# Nanobody replacements at the surface of a Janibacter Rieske protein

The target is a Rieske domain-containing protein from Janibacter.

Target sequence: MSWTTVCDVETIGLDEAVLALVDGEQVAVVRTAGGEVFAVDQRDPYSGAHVMARGIVGTRGDRPCLVSPMYKQVFDLRTGACLDTVGGEERVLPTWPVRVEAGRVLVGSGRNTGATPTSSPEPSPVGA

Starting nanobody, numbered sequentially along the chain: QVQLQESGGGLVAAGGSLRLSCAASGNISSIDSMGWYRQAPGKERELVASIYSDGSTFYADSVKGRFTISRDNAKNTVYLAMASLKPEDTAVYYCAAFAQISGGLSGGFLIYKNYWGQGTQVTVSS

A model of the two together, with the target as the first chain:
Amino acid sequence: MSWTTVCDVETIGLDEAVLALVDGEQVAVVRTAGGEVFAVDQRDPYSGAHVMARGIVGTRGDRPCLVSPMYKQVFDLRTGACLDTVGGEERVLPTWPVRVEAGRVLVGSGRNTGATPTSSPEPSPVGA
Amino acid sequence: QVQLQESGGGLVAAGGSLRLSCAASGNISSIDSMGWYRQAPGKERELVASIYSDGSTFYADSVKGRFTISRDNAKNTVYLAMASLKPEDTAVYYCAAFAQISGGLSGGFLIYKNYWGQGTQVTVSS
């Protein structure tokens, strides 16, 4: 796993997203009101548009989320799962490893494109 | 830094028209794209329209055919022409510019973020 320093953490406002270029990839980096930092693809998997850093940071219950500027899709920032899928095709917003070290945001090379547990219909803590 | 000044909001009867303006100043060369968002009471802010550097545009489904975004590059101003207004269009309208900040800590990384205007109220009466 390689790590790329992209900015000072305070460059990203609370409930704000920024676009960072990481090894030729477009990555949206989000800092929540609680100070957690997340990294996801800039590309919206439904529309194909590179817009996620223009989205709105918020929550759904306890889940930090990013609302696509196309406003129809809400993505869980921890898992990339779309929270508002209405019986249709599930598409995941890929996530990137991220950490804060000495006040700096680092994005890791291990992009996660896989399915998430929150898409399971099995009995789970989220009350199926 | 980028500063945005909105104007053109107000009260209008249903079926009427308004034209919003957003003048950009400051580090204008850093702007990648501009757009309009709106926030109605009790709702989350939503994208209404965008205009990108190549001139392409995007519209939310709820406003397609009624709203037109345009740009005057000489004035660094983006407009939202709103026609056939409905009470559902009542909201605070925010101009946004997606613009580059000075590069990251090392390696010349480019960071982009939204800059926001203060908002202008649009109220559509029935």

All structures and binding effects described here come from computational prediction, not from measurement.

## Around target Arg54

The first mutant, G35W in the nanobody's CDR1, is strongly disfavored by the calculation. Gly35 makes no consistent contact with the target, and with tryptophan there the complex cannot be placed reliably. The indole may need more room than this position offers. The starting design remains the current lead.

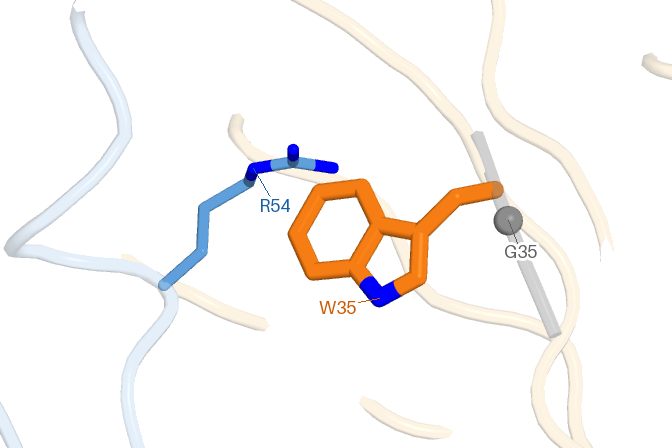
G35W near target Arg54, with the old side chain in gray, the new one in orange and target residues in blue. The close-ups each come from a single predicted structure, whose polar contacts are dashed; a bond that most other predictions lack is treated as absent in the text.

Pairing S33Q in CDR1 with L110G in CDR3 is predicted to improve binding. Gln33 keeps the hydrogen bond that serine makes to target Arg54 and also lies against that residue. Gly110 gives up the leucine's contact with target Leu21 and only grazes Leu19 and Ala20. The added contact or a more flexible CDR3 could be responsible, but the effects are not separated. Both replacements enter the current lead.

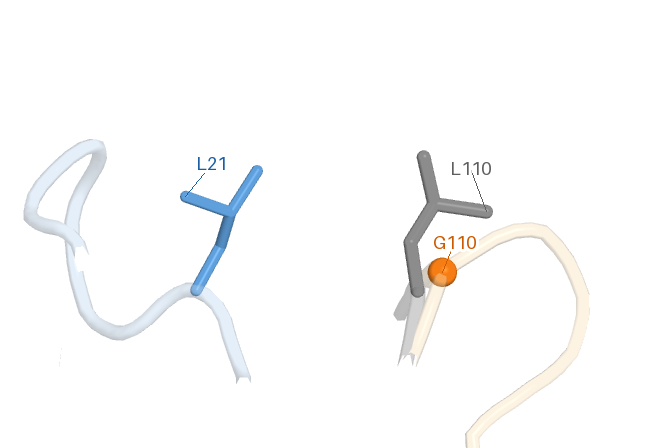
The L110G replacement beside target Leu21.

With S50W in CDR2, predicted affinity is higher. Ser50 hydrogen-bonds to target Arg54, whereas Trp50 rests against it, and the nanobody's Gln33 stops packing on that arginine. A broad, electron-rich indole is a good partner for a guanidinium group, which may outweigh the lost interactions. This mutant becomes the current lead.

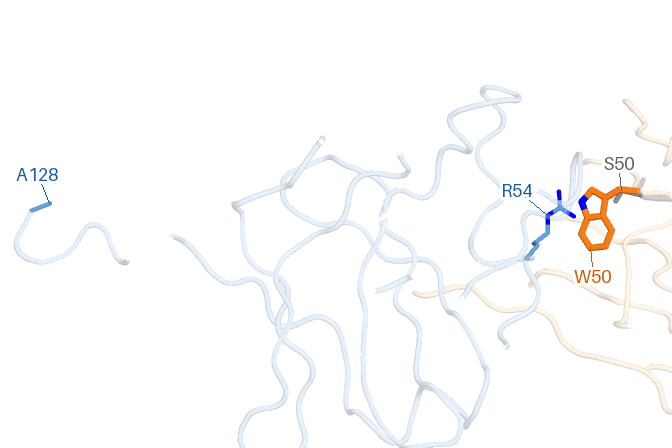
S50W with target Arg54 and Ala128.

The combination of W50S and the CDR3 replacement N114D comes out far behind in the prediction. Trp50 loses its hold on target Arg54, an acid replaces an asparagine that only brushes Glu16 and Arg54, and no dependable binding mode emerges. The previous lead also has Ser50 and differs from this mutant only at 114, which suggests that the aspartate is harmful in its own right. Neither replacement is kept.

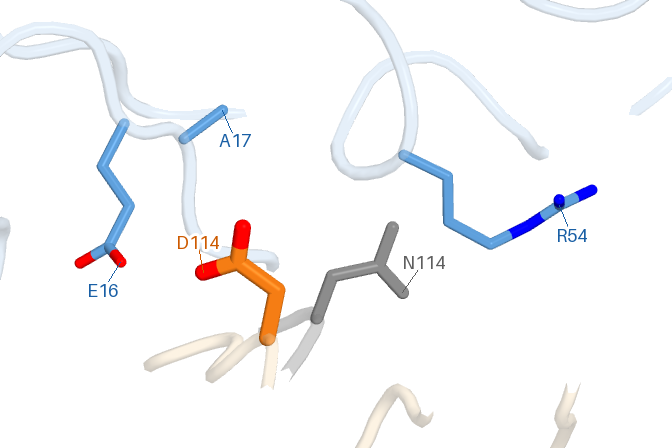
N114D, overlaid on the earlier design's pose, with target Glu16, Ala17 and Arg54.

F98Y in CDR3 is predicted to impair binding severely. Phe98 sits against target Leu19, Ala53 and Arg54, while the tyrosine mutant has no well-defined pose. The only addition is a hydroxyl, so the site may fit the phenyl ring closely and offer a polar group no suitable partner.

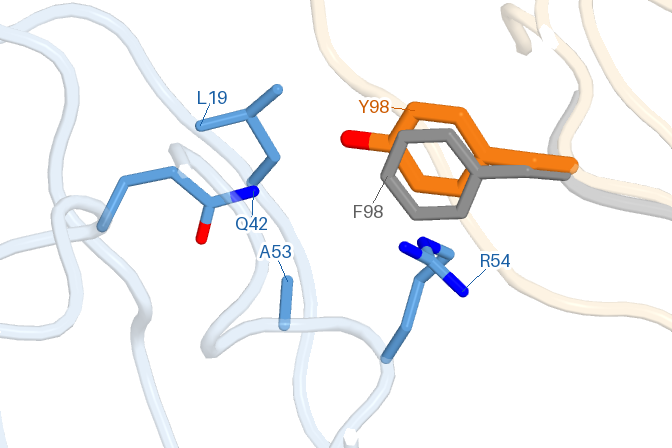
F98Y, overlaid on the earlier design's pose, among target Leu19, Gln42, Ala53 and Arg54.

## CDR2 and the contact with target Glu16

Predicted affinity is much lower when F58Y in CDR2 accompanies K113G in CDR3. In the current lead, Phe58 covers target Met70, and Lys113 lies along target Glu16 and forms a salt bridge with it. The mutant's placement is uncertain. Glycine cannot supply the charge pair, and tyrosine adds polarity at a hydrophobic contact, so either replacement could contribute.

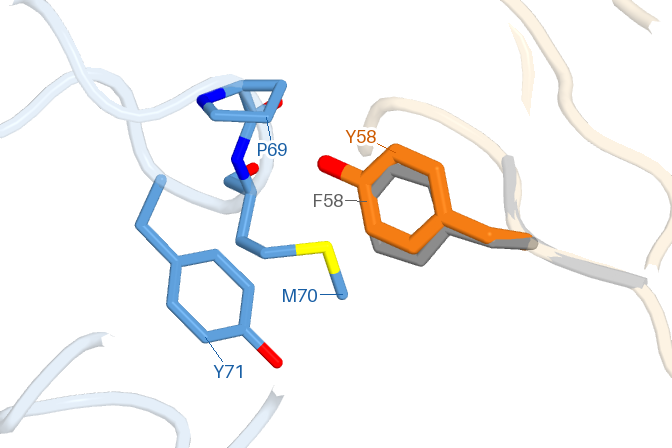
F58Y, overlaid on the earlier design's pose, next to target Pro69, Met70 and Tyr71.

The calculation strongly disfavors W50Y. Tyr50 still lies against target Arg54, as the tryptophan does, so the contacts do not explain the loss. Aromatic character alone is evidently not enough here, and the current lead retains Trp50.

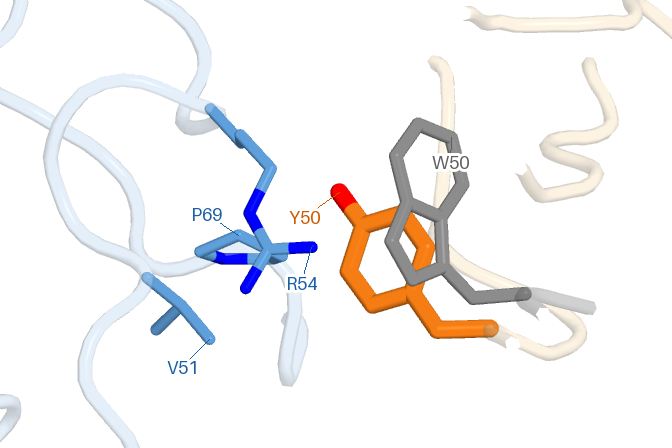
W50Y with target Val51, Arg54 and Pro69.

The CDR3 double mutant G110S with K113H falls well behind in the prediction. Gly110 only skims target Leu19, whereas Lys113 provides the salt bridge to Glu16, and the mutant yields no trustworthy complex. Histidine is shorter than lysine and mostly uncharged at neutral pH, making it a poor substitute in an ion pair. Serine may also restrict the loop, but its share is unknown.

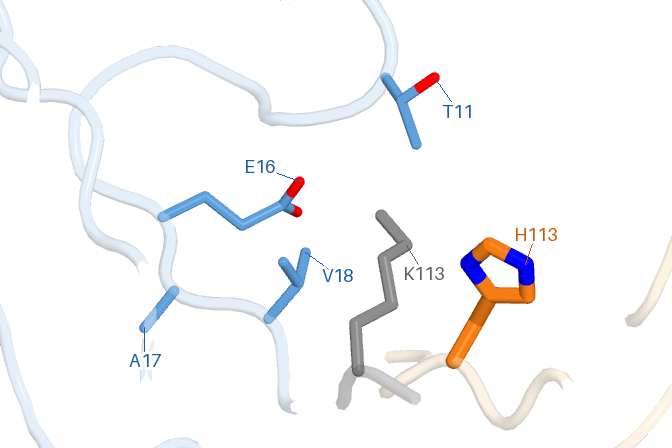
K113H, overlaid on the earlier design's pose, near target Thr11, Glu16, Ala17 and Val18.

Y52W in CDR2 gives a sharply lower predicted affinity. Tyr52 hydrogen-bonds to target Arg54, and with tryptophan the binding geometry is unresolved. The larger ring lacks the phenolic oxygen that can accept a hydrogen bond from arginine, and it may crowd the nanobody's own Trp50. A side chain that suits one position beside Arg54 need not suit another.

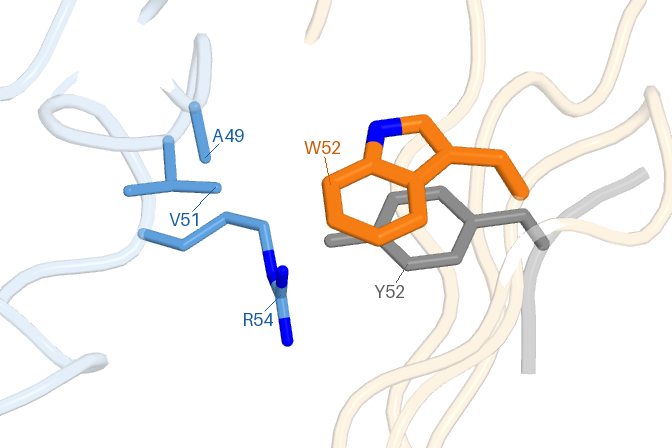
Y52W alongside target Ala49, Val51 and Arg54.

On its own, K113T is predicted to impair binding greatly. The nanobody no longer docks convincingly once the lysine that pairs with target Glu16 is gone. Threonine is polar but short and neutral, so the loss probably reflects missing reach, charge or both. It also shows that replacing Lys113 can cause a large predicted drop without any second change.

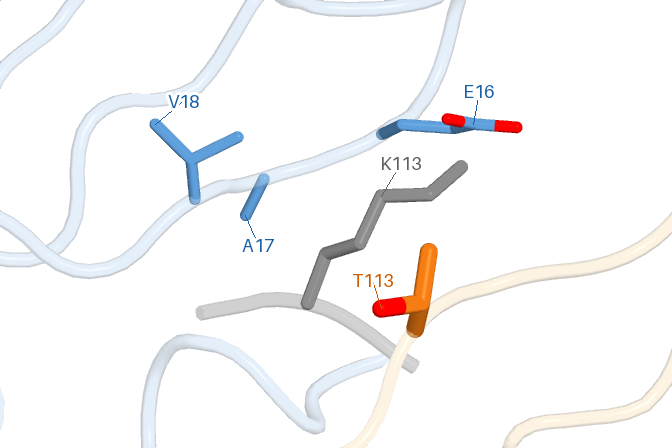
K113T with target Glu16, Ala17 and Val18.

## CDR3 along target Leu19 and Arg54

Together, F98Y and Y112F are heavily disfavored by the calculation. In the current lead, Phe98 contacts target Leu19, Ala53 and Arg54, while Tyr112 leans on Leu19 and shares a main-chain hydrogen bond with it. No reliable pose is found for the mutant. Phenylalanine at 112 could in principle keep both interactions, but F98Y alone already has a similar effect, so Y112F cannot be judged beyond its failure to compensate.

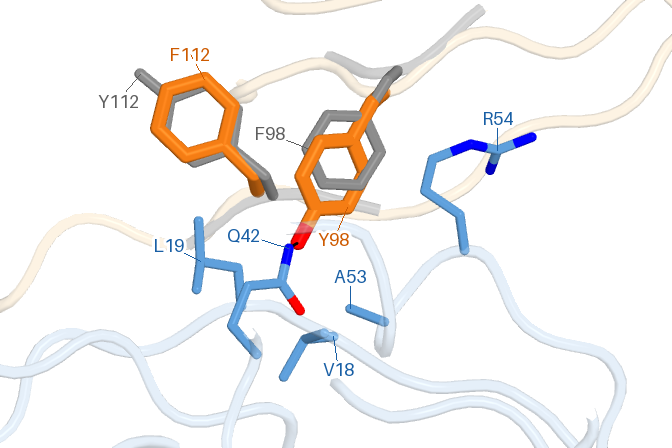
F98Y and Y112F with target Val18, Leu19, Gln42, Ala53 and Arg54.

F98S also lands far behind in the prediction. Serine removes the ring that spans target Leu19, Ala53 and Arg54, and the complex becomes ill-defined. With both a smaller and a slightly larger hydroxyl-bearing residue faring poorly, the site appears to call for a nonpolar group about the size of phenylalanine.

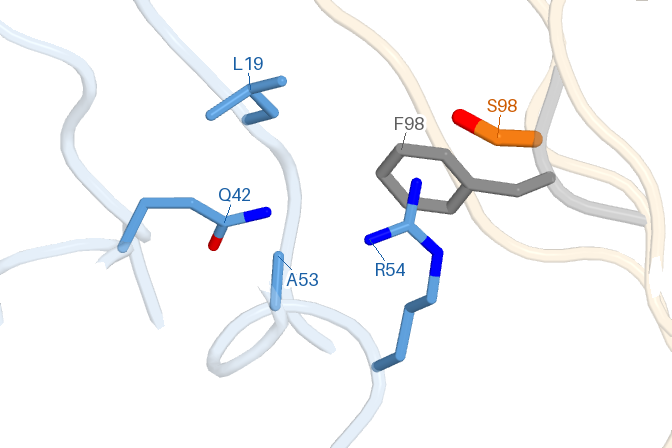
F98S facing target Leu19, Gln42, Ala53 and Arg54.

For N114G, predicted affinity is much lower. Asn114 makes only glancing contact with target Glu16 and Arg54 in the current lead, which does not explain why the glycine mutant lacks a settled pose. In the starting design, however, it hydrogen-bonds to the Arg54 backbone. Since aspartate also fares poorly, the neutral amide may help to position this end of CDR3.

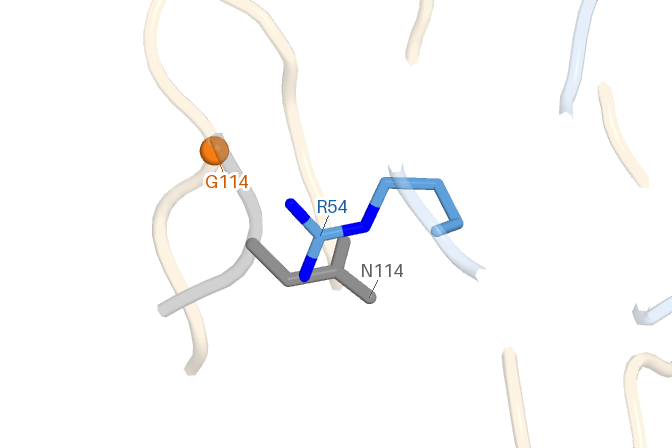
N114G near target Arg54.

## The Met70 and Glu16 patches

F58N is predicted to impair binding by a wide margin. Asn58 scarcely reaches target Met70, which the phenylalanine covers. Elsewhere, the nanobody's Gln33 gains a hydrogen bond to Arg54, and Lys113 no longer packs along Glu16. A small polar amide probably cannot replace an aromatic face against methionine, and the new hydrogen bond does not make up the difference.

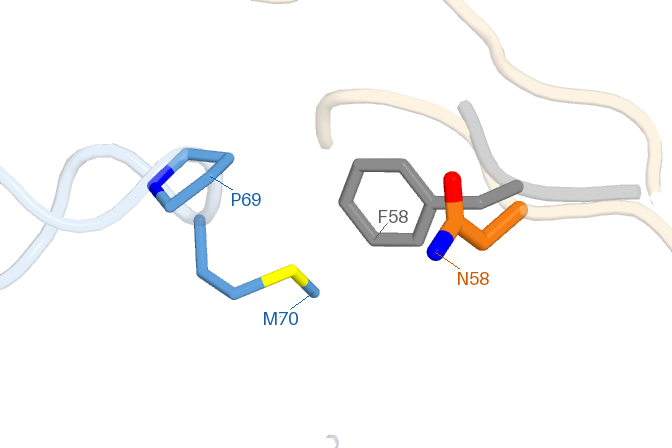
F58N beside target Pro69 and Met70.

The K113F mutant is strongly disfavored by the calculation. Phenylalanine supplies hydrophobic bulk but cannot reproduce the lysine's salt bridge to target Glu16, and the nanobody's position on the target is left uncertain. Restoring size without charge appears no more useful than the small threonine.

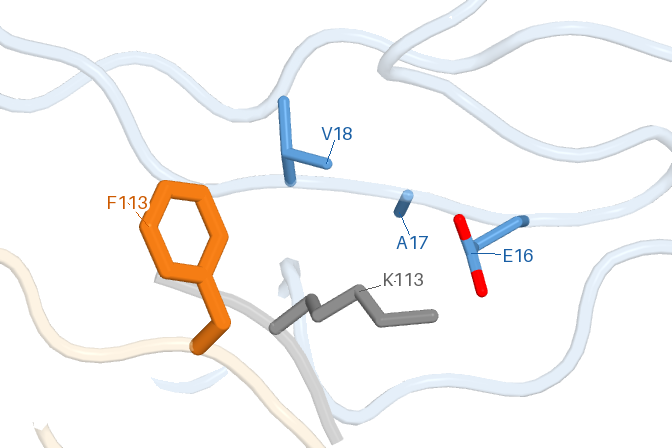
K113F, overlaid on the earlier design's pose, with target Glu16, Ala17 and Val18.

K113Y likewise leaves predicted affinity far lower. A tyrosine hydroxyl could donate a hydrogen bond to target Glu16, yet no credible complex takes the place of the lysine-bound one. Small, aromatic and polar substitutes all lack a full positive charge on a flexible chain, the likeliest common cause. Lys113 stays in the current lead.

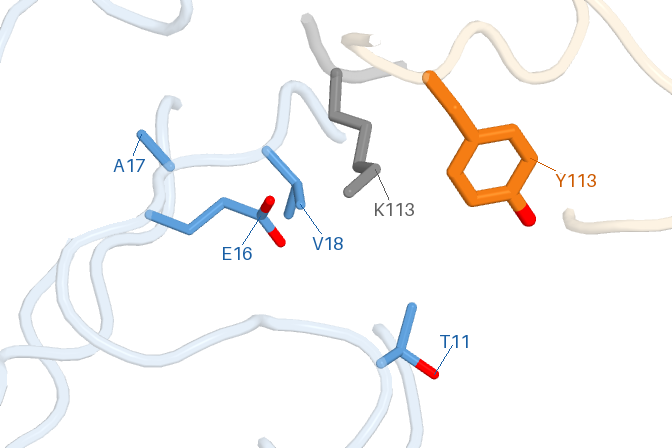
K113Y, overlaid on the earlier design's pose, with target Thr11, Glu16, Ala17 and Val18.

## CDR1 and the middle of CDR3

Q33S in CDR1 combined with G104S in CDR3 comes out ahead in the prediction. Gln33 by now only grazes target Arg54, and the restored Ser33 has no persistent target contact. Neither glycine nor serine at 104 engages the target consistently, so the contacts do not account for the gain. An effect on loop conformation is possible, but cannot be assigned to either replacement. Both are carried forward.

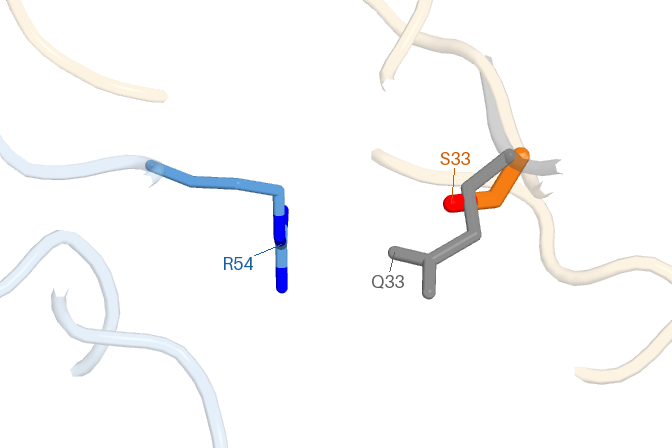
Q33S near target Arg54.

## What the target surface asks of a binder

This last mutant is the best design overall. It differs from the starting nanobody by S50W, G104S and L110G, comes out far ahead of it in the prediction, and has a confidently modelled interface.

Final sequence: QVQLQESGGGLVAAGGSLRLSCAASGNISSIDSMGWYRQAPGKERELVAWIYSDGSTFYADSVKGRFTISRDNAKNTVYLAMASLKPEDTAVYYCAAFAQISGSLSGGFGIYKNYWGQGTQVTVSS

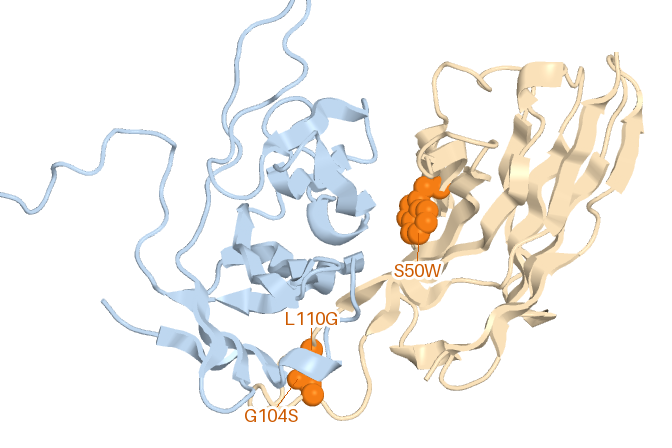
The whole final complex, with the target in pale blue, the nanobody in pale orange and side chains that differ from the start as orange spheres.

The predictions favor a binder that surrounds target Arg54 with specific aromatic residues. Trp50 rests against it, Tyr52 hydrogen-bonds to it, framework Tyr37 bonds to its backbone, and Phe98 links it to the nonpolar Leu19 and Ala53. Nearby, Phe58 supplies a hydrophobic face for target Met70.

Along the target strand from Glu16 to Leu21, the favored arrangement pairs Lys113 with Glu16 and the Tyr112 main chain with Leu19. The nanobody's Phe109 covers Leu21, and Ile111 meets Val6, Cys7 and Val18. Further modelled contacts, whose importance is untested, join binder Ile101 to target Thr11 and Leu105 to Asp8. The same caution applies to the framework, where Glu44 and Glu46 form salt bridges with target Arg60 and Lys72, Tyr37 and Arg45 lie on Ile56, and Leu47 meets Pro69.

The predictions argue against tryptophan at binder position 35, a hydroxyl or a small residue at 98, a small polar residue at 58, loss of the positive charge at 113, and glycine or aspartate in place of Asn114. Even the aromatic exchanges tried at 50 and 52 are costly in the calculation. The favored binder keeps these closely matched side chains, with small residues at 33, 104 and 110.